Side-chain substitutions in a minibinder against a Paenibacillus DUF2726 protein

The site on this DUF2726 domain-containing protein from Paenibacillus mixes greasy and polar chemistry. Aromatic and aliphatic side chains lie among lysines, amides and exposed backbone groups, so a binder must cover the former without leaving the latter short of partners. The binder is a 67-residue minibinder that meets the site with two helices. All structures and outcomes here come from computation rather than measurement.

Target sequence: MWTLLSELLNQDDKYNNLIFTTQVYLKNLLNNTAKLNDEELSYVKHNSSVDFVIYYKLNKQPLLVIEVDGFSYHENNVQQSRRDVLKNGILKKYDLPLLRLATTGSNEEEKIKNELDKVLMGG

Starting binder: QSARERLSERELDRLHEAHEAAMEALLQSYLDALRATSDPAEQRRLFKDYVRRGFALHEEYLRRKAA

Structure prediction before any mutation:
């Protein structure tokens, strides 16, 4: 995934204002906690993270969150499903687009480009 | 959960914290350096350096996490 993102952002001039990083704490993507309920707030305080974030270089504005299924080890499937629901809901409340990819999936580059193009056009 | 399993979870949390701190510092240093120049060749060099250093941190994190 790292190499794919690096090449993708370097190959196309429309992405030359973008940069990415990995393993970002969810709390660092939020400007405040005002939209969070008690369960969501507890989830954020437990250092929950996202796999990749793409930012604008100039202001470090987050544009797209990328989650790769199976990238991080977690608890059992039931707890993982609840944590995924909380993470998705929080990102939606703060208008942070989320792209979820499978580790065995194909067309990952096309999926990332399509989501980035949607965000850049709607921006 | 056994005490052994709890200790492993704490180790993983500590690895993640160290990695995020290192990546955040690298990203901020890159952004600061980028704002200090308007030369496209320097900007390309800064990007390549960020990618190289970031990949090293990312691979080290994955290696330690799998151990």
């Amino acid at each position: 995934m790292w190499t794919l993102l690096s090449e993708l952002l370097n190959q196309d001039d429309k992405y030359n204002n973008l940069i990415f990083t990995t393993q970002v704490y969810l709390k660092n993507l939020l400007n405040n906690t005002a939209k969070l309920n008690d369960e969501e707030l507890s989830y954020v305080k437990h250092n929950s993270s996202v796999d990749f974030v793409i930012y604008y270089k100039l202001n470090k504005q987050p544009l797209l969150v990328i989650e790769v299924d199976g990238f991080s080890y977690h608890e059992n499937n039931v707890q993982q499903s609840r944590r995924d629901v909380l993470k998705n809901g929080i990102l939606k409340k703060y208008d942070l687009p989320l792209l979820r990819l499978a580790t065995t999936g194909s067309n990952e580059e096309e999926k990332i480009k399509n989501e980035l193009d949607k965000v850049l056009m709607g921006g | 959960q056994s005490a052994r399993e709890r200790l492993s979870e704490r180790e993983l949390d500590r690895l993640h914290e160290a990695h995020e701190a290192a990546m955040e510092a690298l990203l901020q240093s890159y952004l600061d350096a980028l704002r200090a120049t308007s030369d496209p060749a320097e900007q390309r060099r800064l990007f390549k350096d960020y990618v190289r250093r970031g990949f090293a941190l990312h691979e080290e994190y994955l290696r330690r996490k799998a151990a």

Substitutions are always in the binder. Each variant is built on and compared with the reference, the best design so far, which is initially the starting binder.

In E24Y/Y50F, the original E24 forms a salt bridge with target K60, while Y50 rests on target I19 and hydrogen-bonds to the backbone of target F20. The variant is predicted to bind more weakly than the reference. It has no reliable placement, possibly because both polar links are removed.

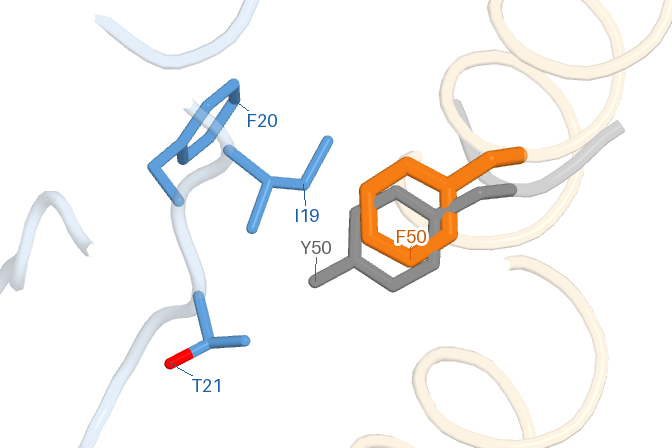
Y50F near target I19, F20 and T21, with the old side chain gray, the new one orange and target residues blue. Here and below, any dashes link polar atoms that lie close in one sampled model; only those that persist from model to model count as bonds in the text.

E20M/L27M/L31K replaces a glutamate that hydrogen-bonds to target N28 and the Y25 backbone, and two leucines that together cover target I19, K57 and K60. The predicted outcome is a steep decline. The binding geometry is uncertain, but a lysine at 31 could be repelled by the two target lysines.

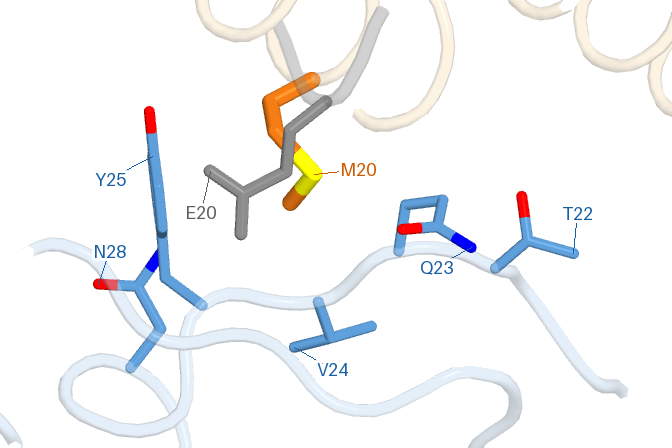
E20M near target Q23, Y25 and N28.

E24D/Y30F/K65E shortens the acid paired with target K60, removes the hydroxyl bonded to target K57, and reverses a charge that grazes target F71, S72 and Y73. The computed effect is strongly negative. No dependable complex emerges, and weakened links to both lysines are one possible cause.

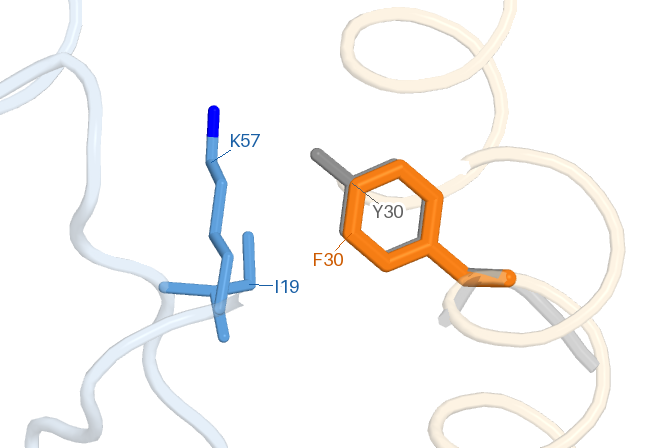
Y30F near target I19 and K57, with the variant overlaid on the earlier pose.

H16R/Y50Q/Y61F changes H16, which touches target Y25 and bonds to the Q23 backbone, Y50 on target I19 and F20, and Y61 on target Q23. The prediction is much worse. With no trustworthy pose, the cause is open, though losing the rings at 16 and 50 may cost flat packing surface.

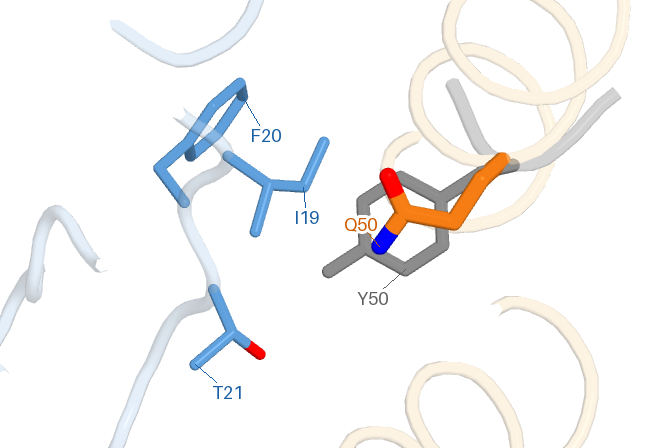
Y50Q near target I19, F20 and T21, with the variant overlaid on the earlier pose.

L27A/L31Y alters the leucines lying against target I19, K57 and K60. Engagement is expected to be severely impaired. The model cannot place this binder confidently; alanine may leave a gap that the nearby tyrosine does not fill.

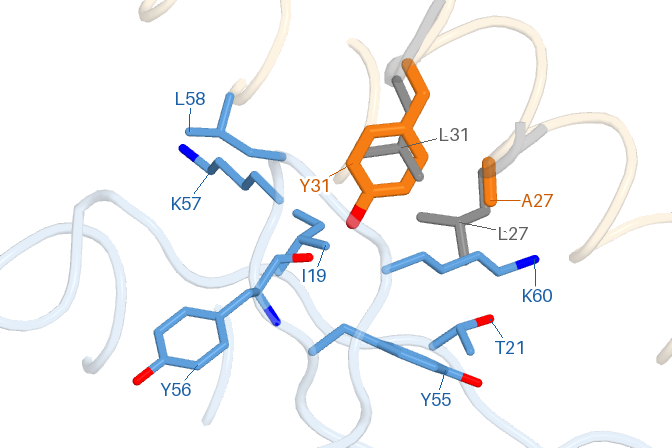
L27A and L31Y near target I19, K57 and K60, with the variant overlaid on the earlier pose.

L31F/F47Y/V51G changes the residues touching target K57 and K60, target N10 and I19, and target S6, respectively. Modelled binding is weaker than that of the reference. The pose is again unresolved. Glycine removes a contacting side chain and tends to destabilize helices, which could outweigh the other substitutions.

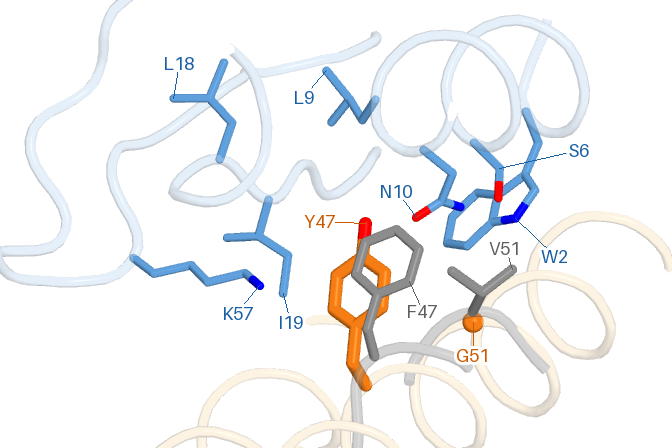
F47Y and V51G near target S6, N10 and I19.

L27K/L31E/K65R puts charges in place of the leucines covering target I19, K57 and K60, and exchanges the lysine at the edge of target F71 and Y73. A large decline is predicted. No convincing arrangement is found, plausibly because charged groups are costly to bury against an isoleucine.

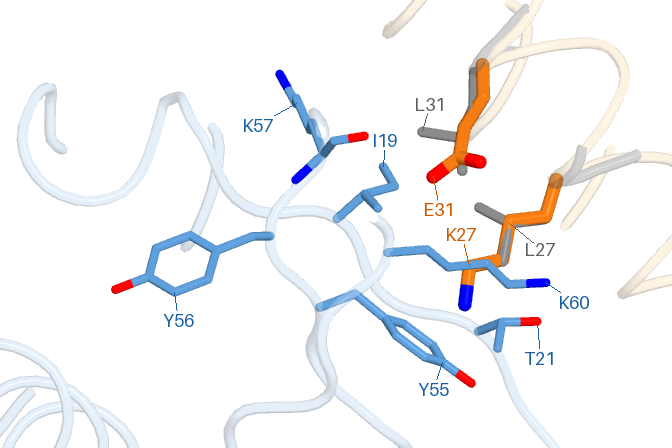
L27K and L31E near target I19, K57 and K60, with the variant overlaid on the earlier pose.

H16Q/L31Y replaces the histidine on target Q23 and Y25 and the leucine on target K57 and K60. The computed result is strongly unfavorable, and the placement is unreliable. Both variants containing Y31 fare badly, although each carries another substitution that could be responsible.

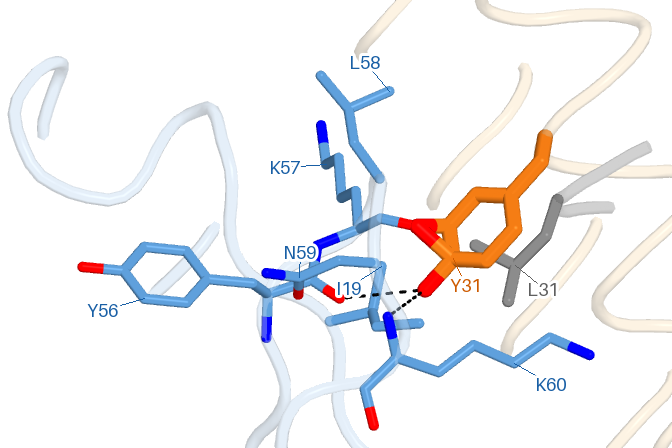
L31Y near target I19, K57 and K60.

E20N/V51F/F55H changes the glutamate bonded to target Y25 and N28, the valine on target S6 and the phenylalanine on target W2. The prediction is better, and this variant becomes the reference. N20 gives up the glutamate's hydrogen bonds but still touches target Y25, and H55 stays against target W2. F51 contacts target W2 and S6 and makes a backbone hydrogen bond to W2, while H16 gains a bond to target S49. Fuller coverage of the target helix by F51 is a plausible explanation, though its effect is not isolated.

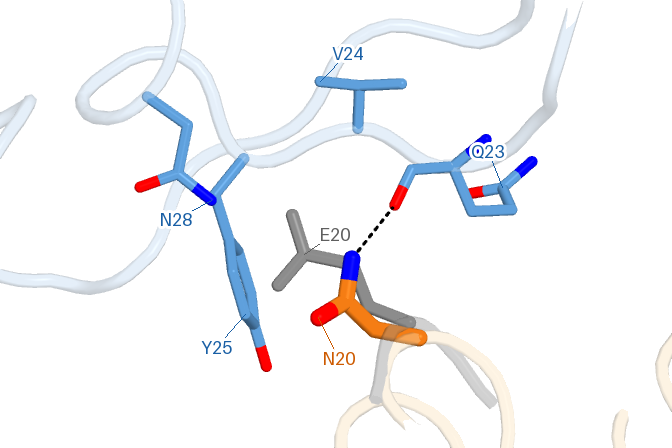
E20N near target Q23, Y25 and N28.

E24D/L27T/F47M alters the salt bridge to target K60, the leucine now on target I19 and T21, and the ring on target N10 and I19. Engagement is expected to be impaired. D24 has no lasting partner, T27 and M47 only brush the target, and binder H16, H19 and N20 each lose a contact. The shorter side chains at 24 and 27 probably fail to reach across.

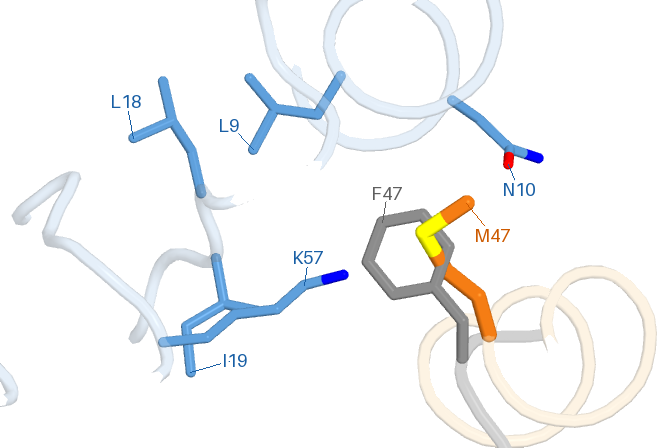
F47M near target N10, I19 and K57.

E24F/L27K/F51M removes the acid facing target K60, the leucine on target I19 and T21, and the ring on target W2 and S6. The variant is predicted to bind far more weakly. Its position is not established, but trading an acid and a leucine for a ring and a base near target K60 may be electrostatically unfavorable.

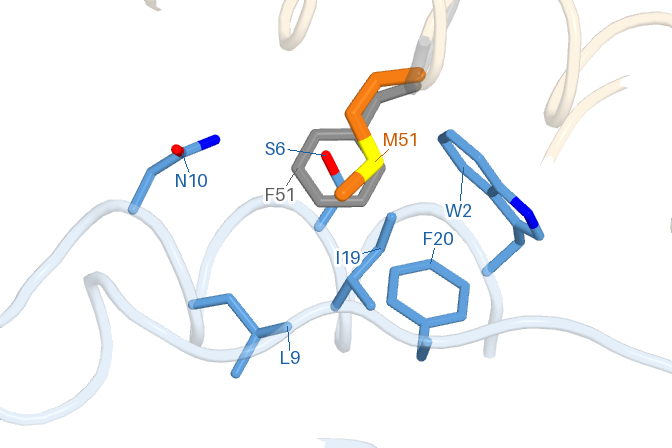
F51M near target W2, S6 and N10.

L34F/F47Q replaces the leucine on target K57 and the phenylalanine on target N10 and I19. The predicted outcome is an improvement, and both substitutions are carried forward. F34 spans target K57 and L58, and Q47 hydrogen-bonds to target N10 and K57. Binder R35 gains a bond to the target K57 backbone, and F51 extends to target N10. An amide seems suited to the two polar neighbors of position 47, while the larger ring at 34 adds nonpolar contact.

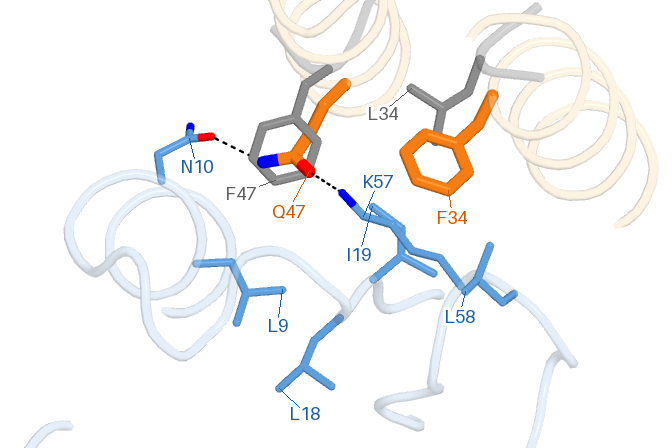
F47Q and L34F near target N10, K57 and L58.

L27D/G54W changes the leucine on target I19 and T21 and a glycine that scarcely meets target W2. The computed effect is sharply negative. Without a credible pose the reason is tentative: aspartate suits a nonpolar contact poorly, and tryptophan may not fit the space beside a glycine.

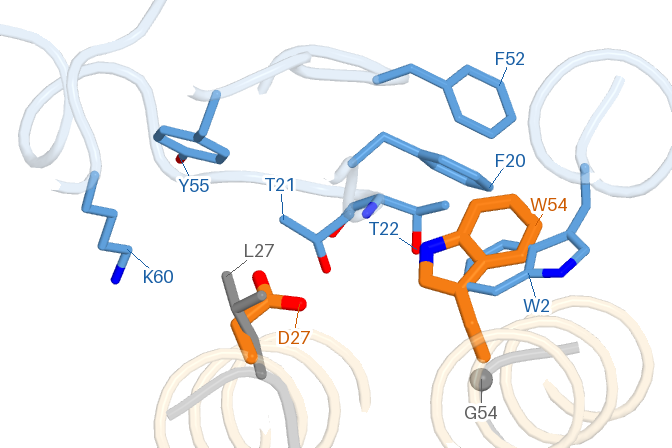
L27D and G54W near target W2, T21 and Y55, with the variant overlaid on the earlier pose.

L31F/R35D/K65R replaces the leucine on target K57 and K60, the arginine bonded to the target backbone at K57 and L58, and a lysine with no stable contact. The prediction is better, making this the reference. F31 lies against target I19, Y55 and K60, and D35 forms a salt bridge with K60. R65 bonds to the target F71 backbone and rests on target Y73. These gains apparently outweigh contacts lost by binder H16 and L27. F31 and R65 each appeared earlier in poorer variants, so their value likely depends on the accompanying residues.

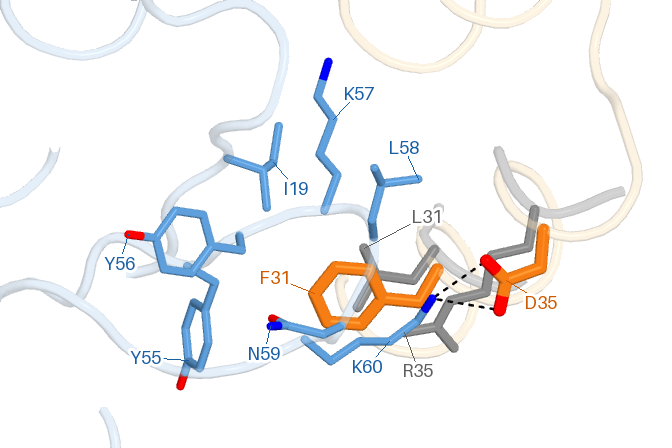
L31F and R35D near target I19, Y55 and K60.

L12F/H19Y/Y30L changes the leucine on target Y73, the histidine on target Q23 and the tyrosine on target I19 and K57. Engagement is expected to be greatly impaired. Y19 keeps target Q23 and adds a hydrogen bond to target T22, but F12 has no consistent contact, L30 retains only target I19, and F34 loses target L58. Thinner packing at both ends of the interface may account for the decline.

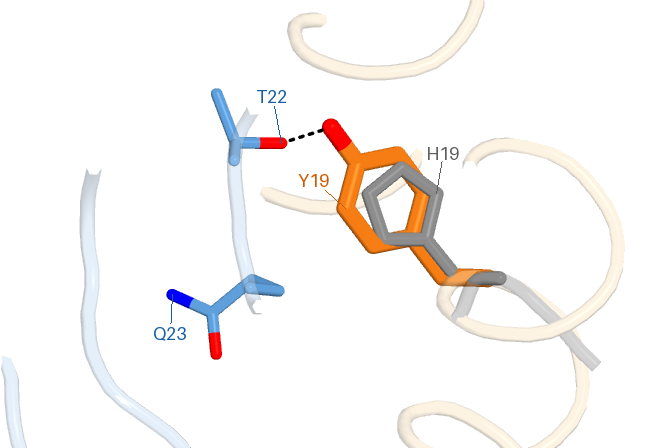
H19Y near target T22 and Q23.

F31I/R65K replaces the ring on target I19, Y55 and K60 and the arginine on target F71 and Y73. Modelled binding is far weaker. I31 touches only target K60, and K65 makes no persistent contact. Binder E24 pairs with target K60 in place of D35, while F34 loses target L58 and Q47 loses target I19. The result suggests that the ring, the guanidinium group or both help seat the binder.

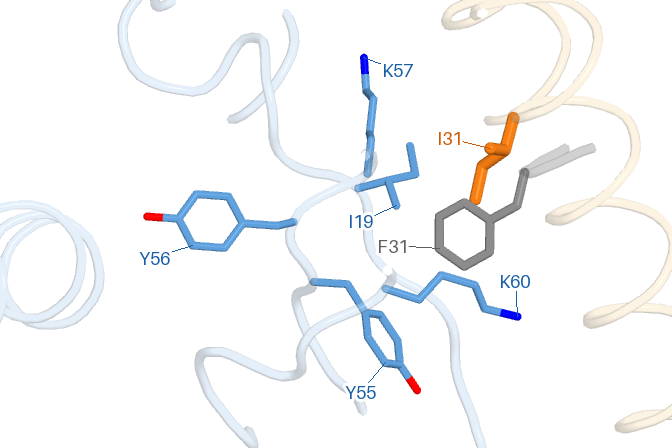
F31I near target I19, Y55 and K60.

The best design overall carries E20N/L31F/L34F/R35D/F47Q/V51F/F55H/K65R. It is predicted to bind far better than the starting binder, with a confidently modelled interface.

Final binder: QSARERLSERELDRLHEAHNAAMEALLQSYFDAFDATSDPAEQRRLQKDYFRRGHALHEEYLRRRAA

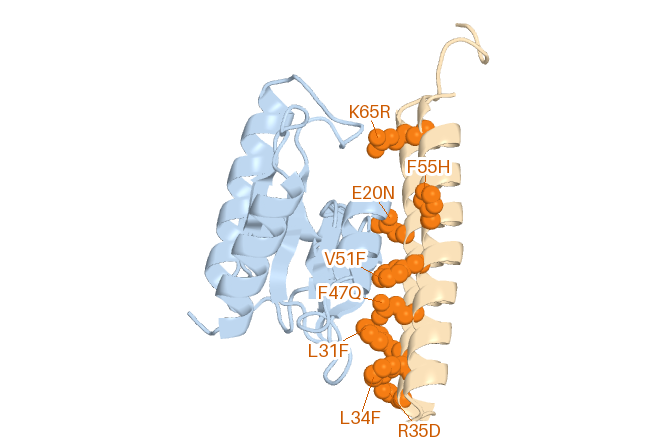
The final complex, with the target pale blue, the binder pale orange and side chains that differ from the start as orange spheres.

The predictions favor a largely aromatic contact around target I19, supplied by binder Y30, F31, Y50 and F51. F51 also covers the target helix at S6, L9 and N10, and F34 extends the packing to target K57 and L58. Beside these rings, L27 rests on target T21 and Y55, while binder M23, H55 and H58 surround target W2.

The favored polar groups each have a partner: an amide at 47 for target N10 and K57, an acid at 35 for target K60, and tyrosine at 50 for target F20 and T21. Binder H16 and N20 meet target Q23, and arginine at 65 reaches target F71 and Y73.

The predictions argue against charged or small residues at 27, charges at 31, and the replacement of Y30, Y50 or H16. Every variant altering L27 or E24 fares worse. Because all substitutions were tested in groups, these preferences are inferences from combinations.